Side-chain choices in a nanobody against ThiS

The target is ThiS, a small sulfur carrier protein from Bacillales. The site considered here spans several strands, nearby helical and loop residues, and the C-terminal tail.

Target sequence: MNIKVNEETMDVPADLKTIEDFRVHFNLAEKKAMIEHNEVALKPEEYEQTALAEGDQILVMRFVGGG

Starting nanobody: QVQLVESGGGVVQPGRSLRLSCAASGFISSADPMGWYRQAPGKQRELVASILIRYGRTYYADSVKGRFTISRDNSKNTMYLQMNSLKPEDTAVYYCAKASFSILTGTYVVWGQGTQVTVSS

Every structure and every effect on binding described here comes from computation, with nothing measured in the laboratory. Residues are numbered sequentially along each chain, without an antibody numbering scheme. Each variant is made from, and compared with, the best design so far, called the incumbent.

What does R57I do in the nanobody's CDR2 loop?

Result: The variant ranks about level with the start, which remains the incumbent. Isoleucine lies against target F63 as arginine does, suggesting that this contact needs no positive charge. Elsewhere, binder I103 loses touch with target V60.

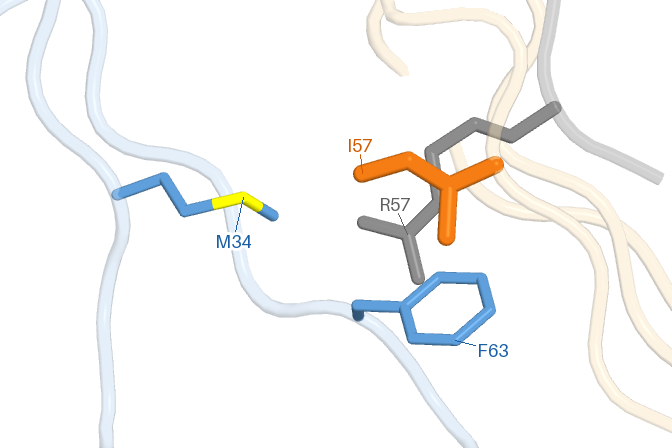
R57I is shown near target M34 and F63, with the old side chain gray, the new one orange and target residues blue. In every panel, a dashed line is a polar contact in that particular model; the text follows the consensus of the predictions, so the two can differ.

How does I103T, in CDR3, affect the design?

Result: A weaker binder is expected. The incumbent's isoleucine sits in a hydrophobic patch formed by target V5, M10, F22, F26, L28 and V60, whereas the threonine variant cannot be placed reliably. Its polar hydroxyl probably suits these surroundings poorly.

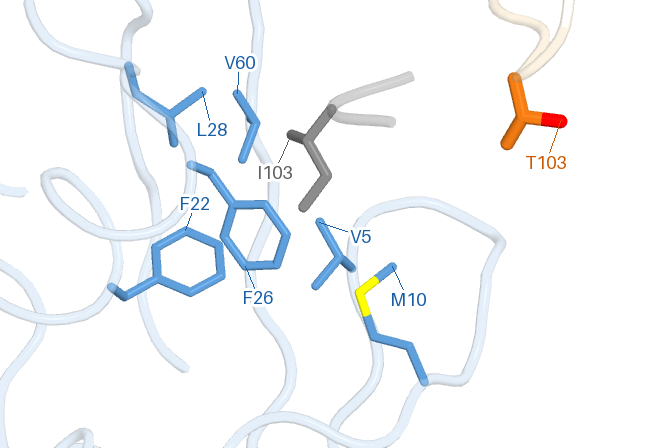
I103T is overlaid on the incumbent's pose among target V5, M10, F22, F26, L28 and V60.

What follows from F101R in the same loop?

Result: The modelled interface deteriorates. Phenylalanine contacts target L28, K31, V60 and R62, while its backbone hydrogen bonds to target N6. With arginine the binding geometry is uncertain, but a positive charge seems a poor match for neighbours that are hydrophobic or positive themselves.

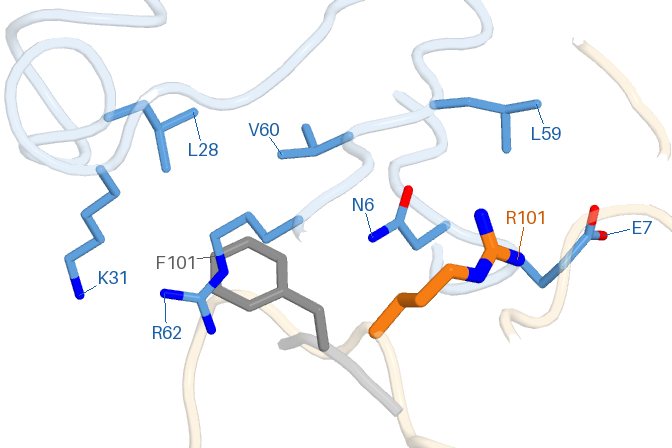
F101R appears with target N6, E7, L28, K31, L59, V60 and R62.

Where does R57K rank?

Result: It ranks about the same and is not kept. Lysine preserves both the charge and the contact with target F63. Binder framework residue L47 gains a contact with target G65, to no evident benefit.

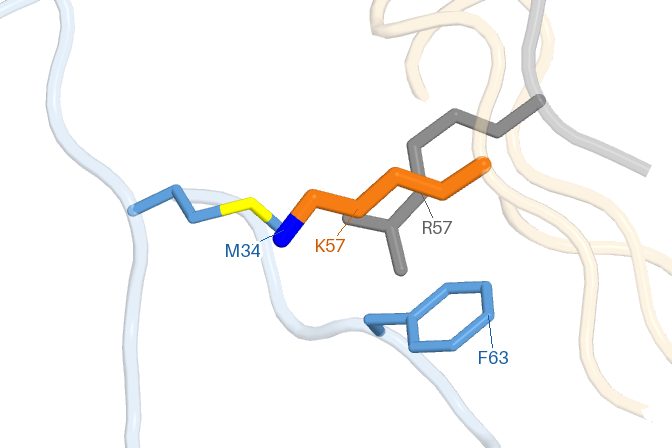
R57K is drawn beside target M34 and F63.

What happens when Y59F removes a hydroxyl from CDR2?

Result: Predicted binding hardly changes, and tyrosine stays. Either ring rests against F63, G65 and G66 in the target's tail, so the hydroxyl appears to contribute little.

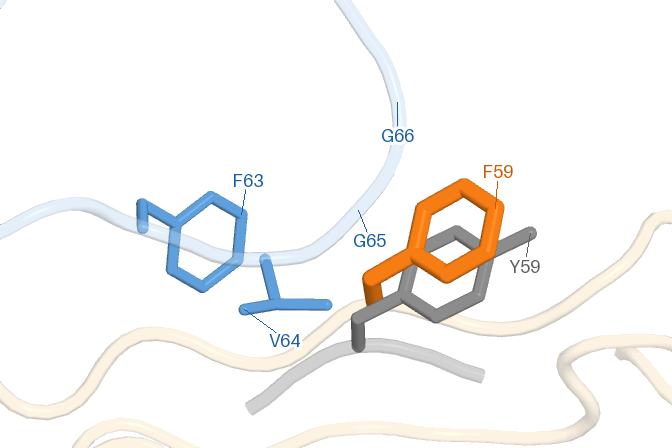
Y59F is shown with target F63, V64, G65 and G66.

How does the CDR1 mutation A31Y fare?

Result: The ranking holds steady, so the incumbent stands. Alanine touches target L59 and M61. Tyrosine keeps those contacts, reaches target N6 and E7, and hydrogen bonds to E7. The contacts do not explain why this broader reach brings no gain.

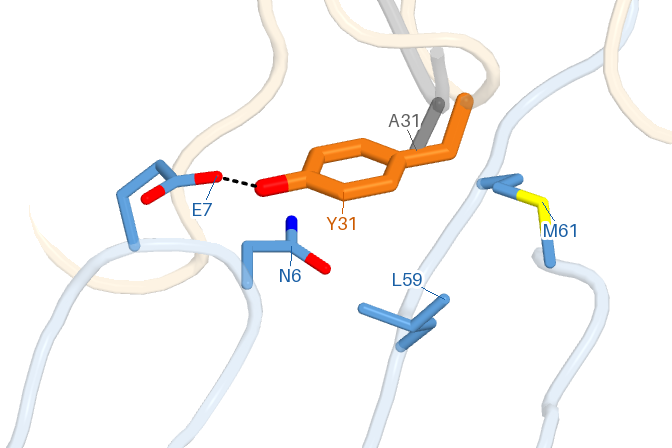
A31Y appears alongside target N6, E7, L59 and M61.

What is the effect of L52W in CDR2?

Result: This variant ranks worse. Leucine packs against target F63, and with tryptophan no dependable arrangement of the complex emerges. The bulky indole may be too large for the space beside the tail.

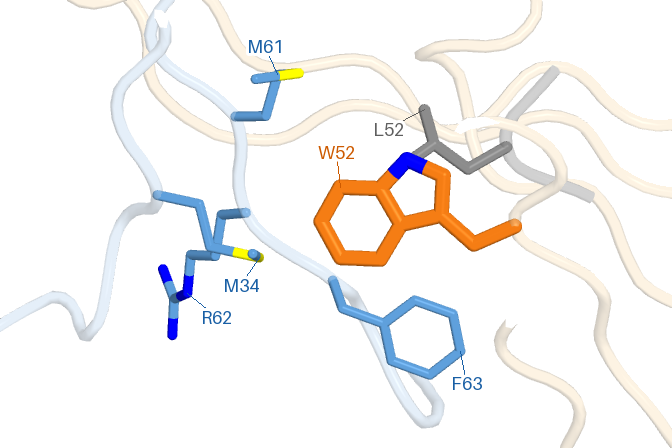
L52W is drawn with target M34, M61, R62 and F63.

What about R54V, further along CDR2?

Result: The nanobody is expected to be a weaker binder. Arginine forms a salt bridge with target E36 and lies against target L59 and M61. The valine variant's placement is unresolved, but a short, neutral side chain cannot supply that charge pair, which plausibly accounts for the loss.

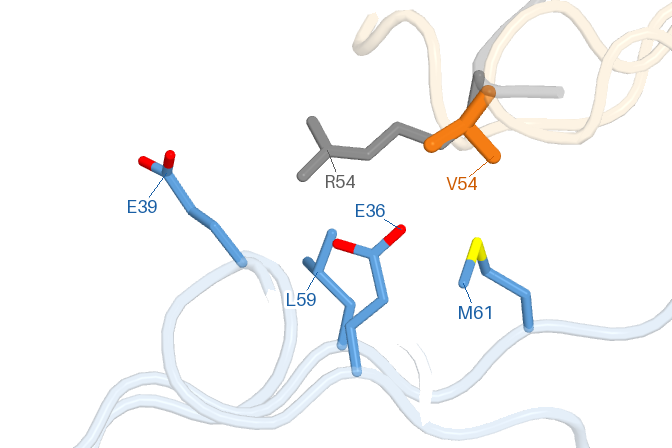
R54V is superimposed on the incumbent's pose near target E36, E39, L59 and M61.

How does the interface respond to P33E in CDR1?

Result: The modelled interface improves, and this variant becomes the incumbent. Proline simply touches target V64. Glutamate keeps that contact, adds target F63 and hydrogen bonds to the V64 backbone. Even a hydrophobic stretch has polar backbone groups, and satisfying one may underlie the gain.

Other contacts shift too. Binder S29 now touches and hydrogen bonds to target E7, while binder S50 gives up its own bond to the V64 backbone. Binder A31 loses target M61, and binder Y55 loses target M34.

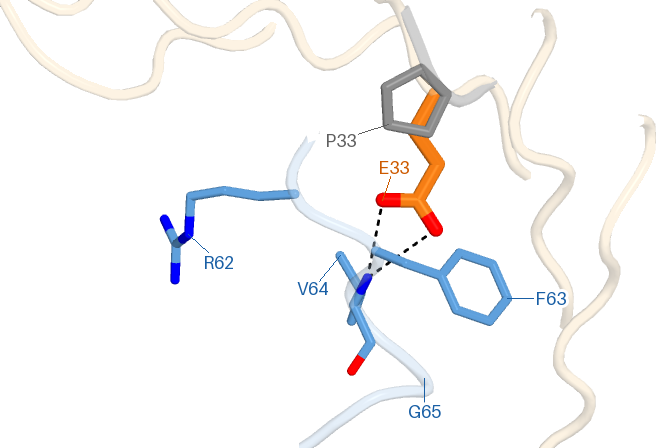
P33E is shown beside target R62, F63, V64 and G65.

With binder E33 in place, what does L52I do?

Result: It ranks roughly even, and leucine is retained. In this incumbent, leucine reaches target M61 and F63, whereas isoleucine meets only F63. Packing also lapses between binder S29 and target E7 and between binder Y59 and target F63, as does a hydrogen bond from binder S102 to target E8. Taken with L52W, this suggests that size matters more here than branching.

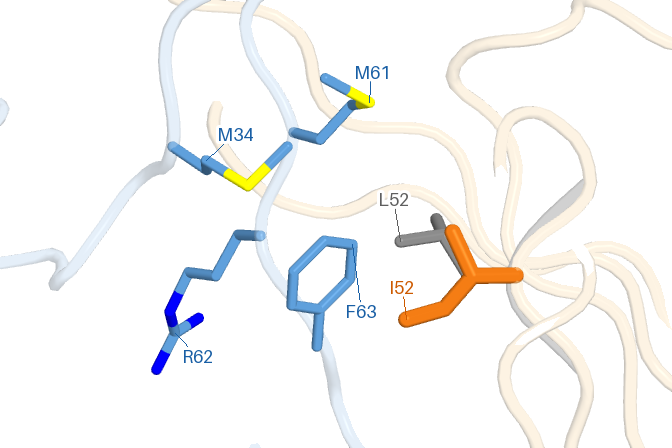
L52I appears with target M34, M61, R62 and F63.

How does Y59W compare with the incumbent?

Result: Expected binding is much the same, and the mutation is set aside. Tyrosine contacts target F63 and G65, but tryptophan finds no consistent partner. Binder L52 picks up target M34, which may compensate, or position 59 may simply matter little.

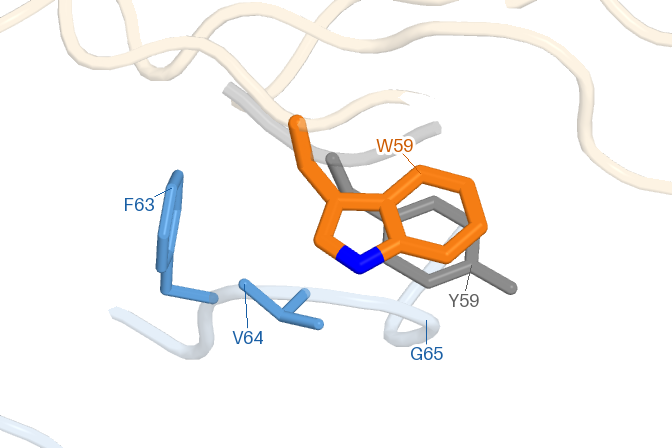
Y59W is drawn near target F63, V64 and G65.

What comes of I103V in CDR3?

Result: The variant is expected to be a stronger binder and takes over as incumbent. Valine, a carbon smaller, no longer reaches target F22 but retains V5, M10, F26, L28 and V60. Binder L52 also gains target M34. Valine resembles threonine in shape without being polar, so it may settle into the patch more comfortably than either alternative, although the contacts alone do not establish why it outranks isoleucine.

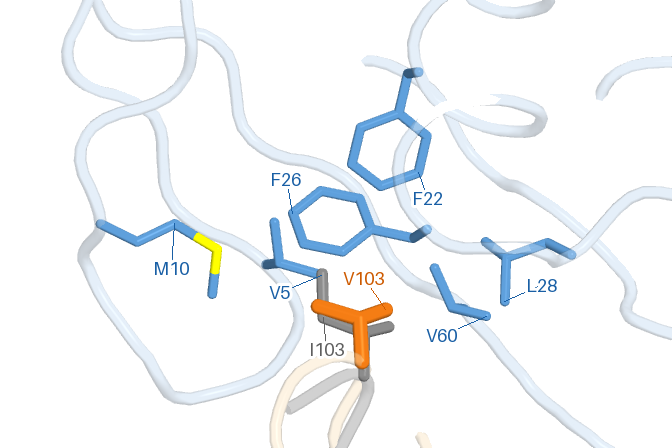
I103V is shown among target V5, M10, F22, F26, L28 and V60.

What does V103W do at the same position?

Result: It ranks far worse, and valine stays. Valine nestles among target V5, M10, F26, L28 and V60, while the tryptophan variant yields no trustworthy model of the complex. Hydrophobicity alone seems insufficient, most likely because the patch has no room for so large a ring system.

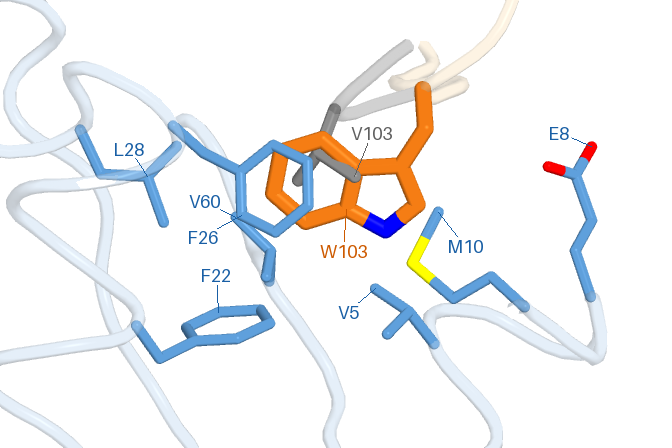
V103W appears with target V5, E8, M10, F22, F26, L28 and V60.

How does T107F, also in CDR3, turn out?

Result: The modelled interface is about as good as before, so threonine remains. Its hydrogen bond to target R62 is exchanged for phenylalanine packing against target K31, A33, V60, M61 and R62. Binder Y55 regains target M34, and the backbone of binder V103 bonds to target E8. However, binder F101 loses its backbone bond to target N6 and its contact with R62, and binder V103 loses target L28. Gains and losses plausibly cancel.

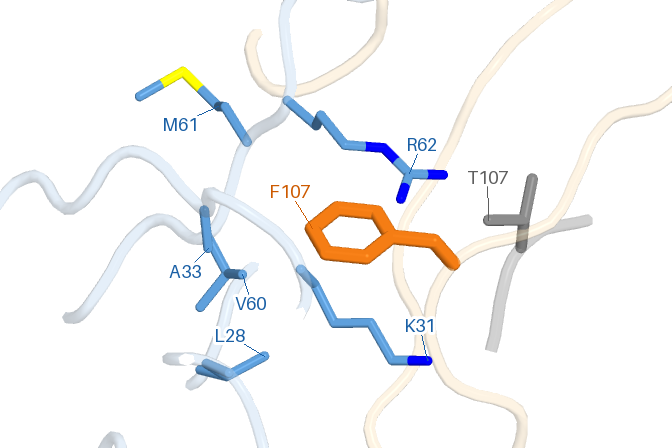
T107F is drawn with target L28, K31, A33, V60, M61 and R62.

What happens when F101Y adds a hydroxyl to CDR3?

Result: The ranking barely moves, and phenylalanine is kept. Both residues contact target L28, V60 and R62 and make the backbone hydrogen bond to target N6, though binder Y59 loses target F63 in the variant. Set beside F101R, this suggests that an uncharged ring suits the position, with or without a hydroxyl.

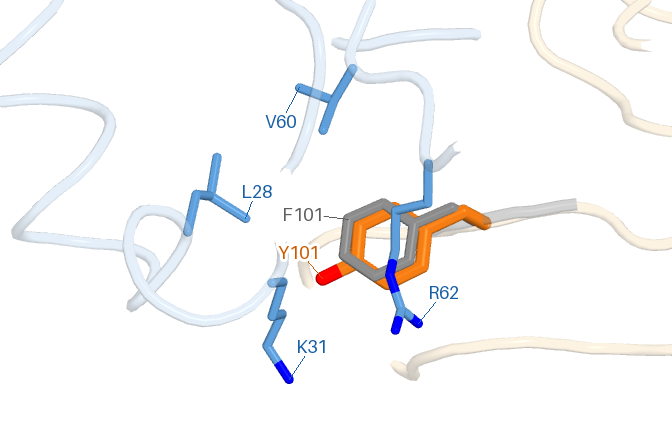
F101Y is shown beside target L28, K31, V60 and R62.

How does R57I fare in a nanobody carrying E33 and V103?

Result: It ranks better and becomes the incumbent. Isoleucine again takes arginine's place against target F63. Binder Y55 recovers target M34, while binder E33 stops packing against target V64 but keeps its hydrogen bond. A compact hydrophobic side chain may suit the F63 ring, yet the same mutation made no clear difference in the starting design. Its benefit therefore seems to depend on the intervening mutations, in a way the contacts leave unclear.

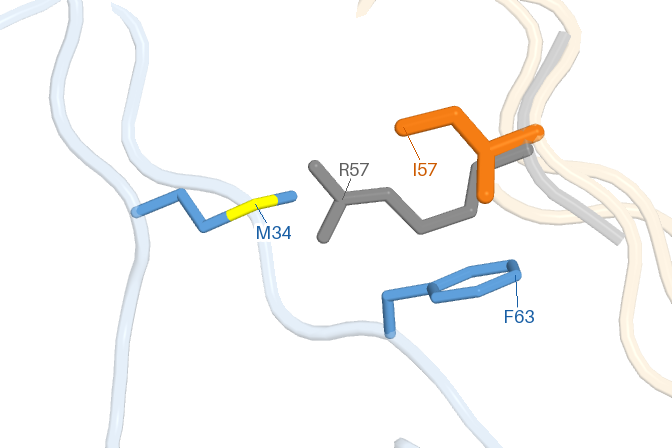
R57I appears next to target M34 and F63.

The best design overall combines P33E, I103V and R57I. It ranks far better than the start, and its interface is predicted with moderate confidence.

Final nanobody: QVQLVESGGGVVQPGRSLRLSCAASGFISSADEMGWYRQAPGKQRELVASILIRYGITYYADSVKGRFTISRDNSKNTMYLQMNSLKPEDTAVYYCAKASFSVLTGTYVVWGQGTQVTVSS

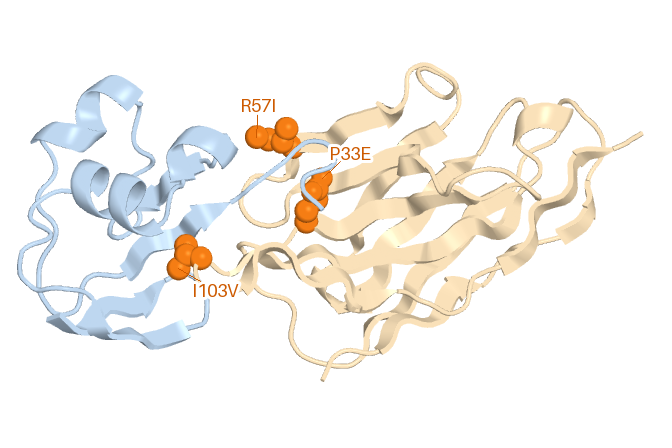
The whole final complex shows the target in pale blue, the binder in pale orange, and the side chains changed by P33E, R57I and I103V as orange spheres.

Against ThiS, the predictions favor a CDR3 with a small hydrophobic residue at 103, valine being the best tried, facing target V5, M10, F26, L28 and V60. Beside it, binder position 101 does well with phenylalanine or tyrosine against target L28, V60 and R62.

Along the target's tail, they favor glutamate at binder position 33 to hydrogen bond with the V64 backbone, and medium aliphatic residues against F63: leucine or isoleucine at binder 52 and, once the other retained mutations are present, isoleucine at binder 57. Binder R54 is best kept for its salt bridge to target E36, which also hydrogen bonds to binder Y55.

The choices to avoid, by these predictions, are tryptophan at binder 52 or 103, polar threonine at 103, charged arginine at 101 and short, neutral valine at 54. Binder positions 31, 59 and 107 tolerate the aromatic replacements tried, but extra contacts there do not by themselves earn a better ranking.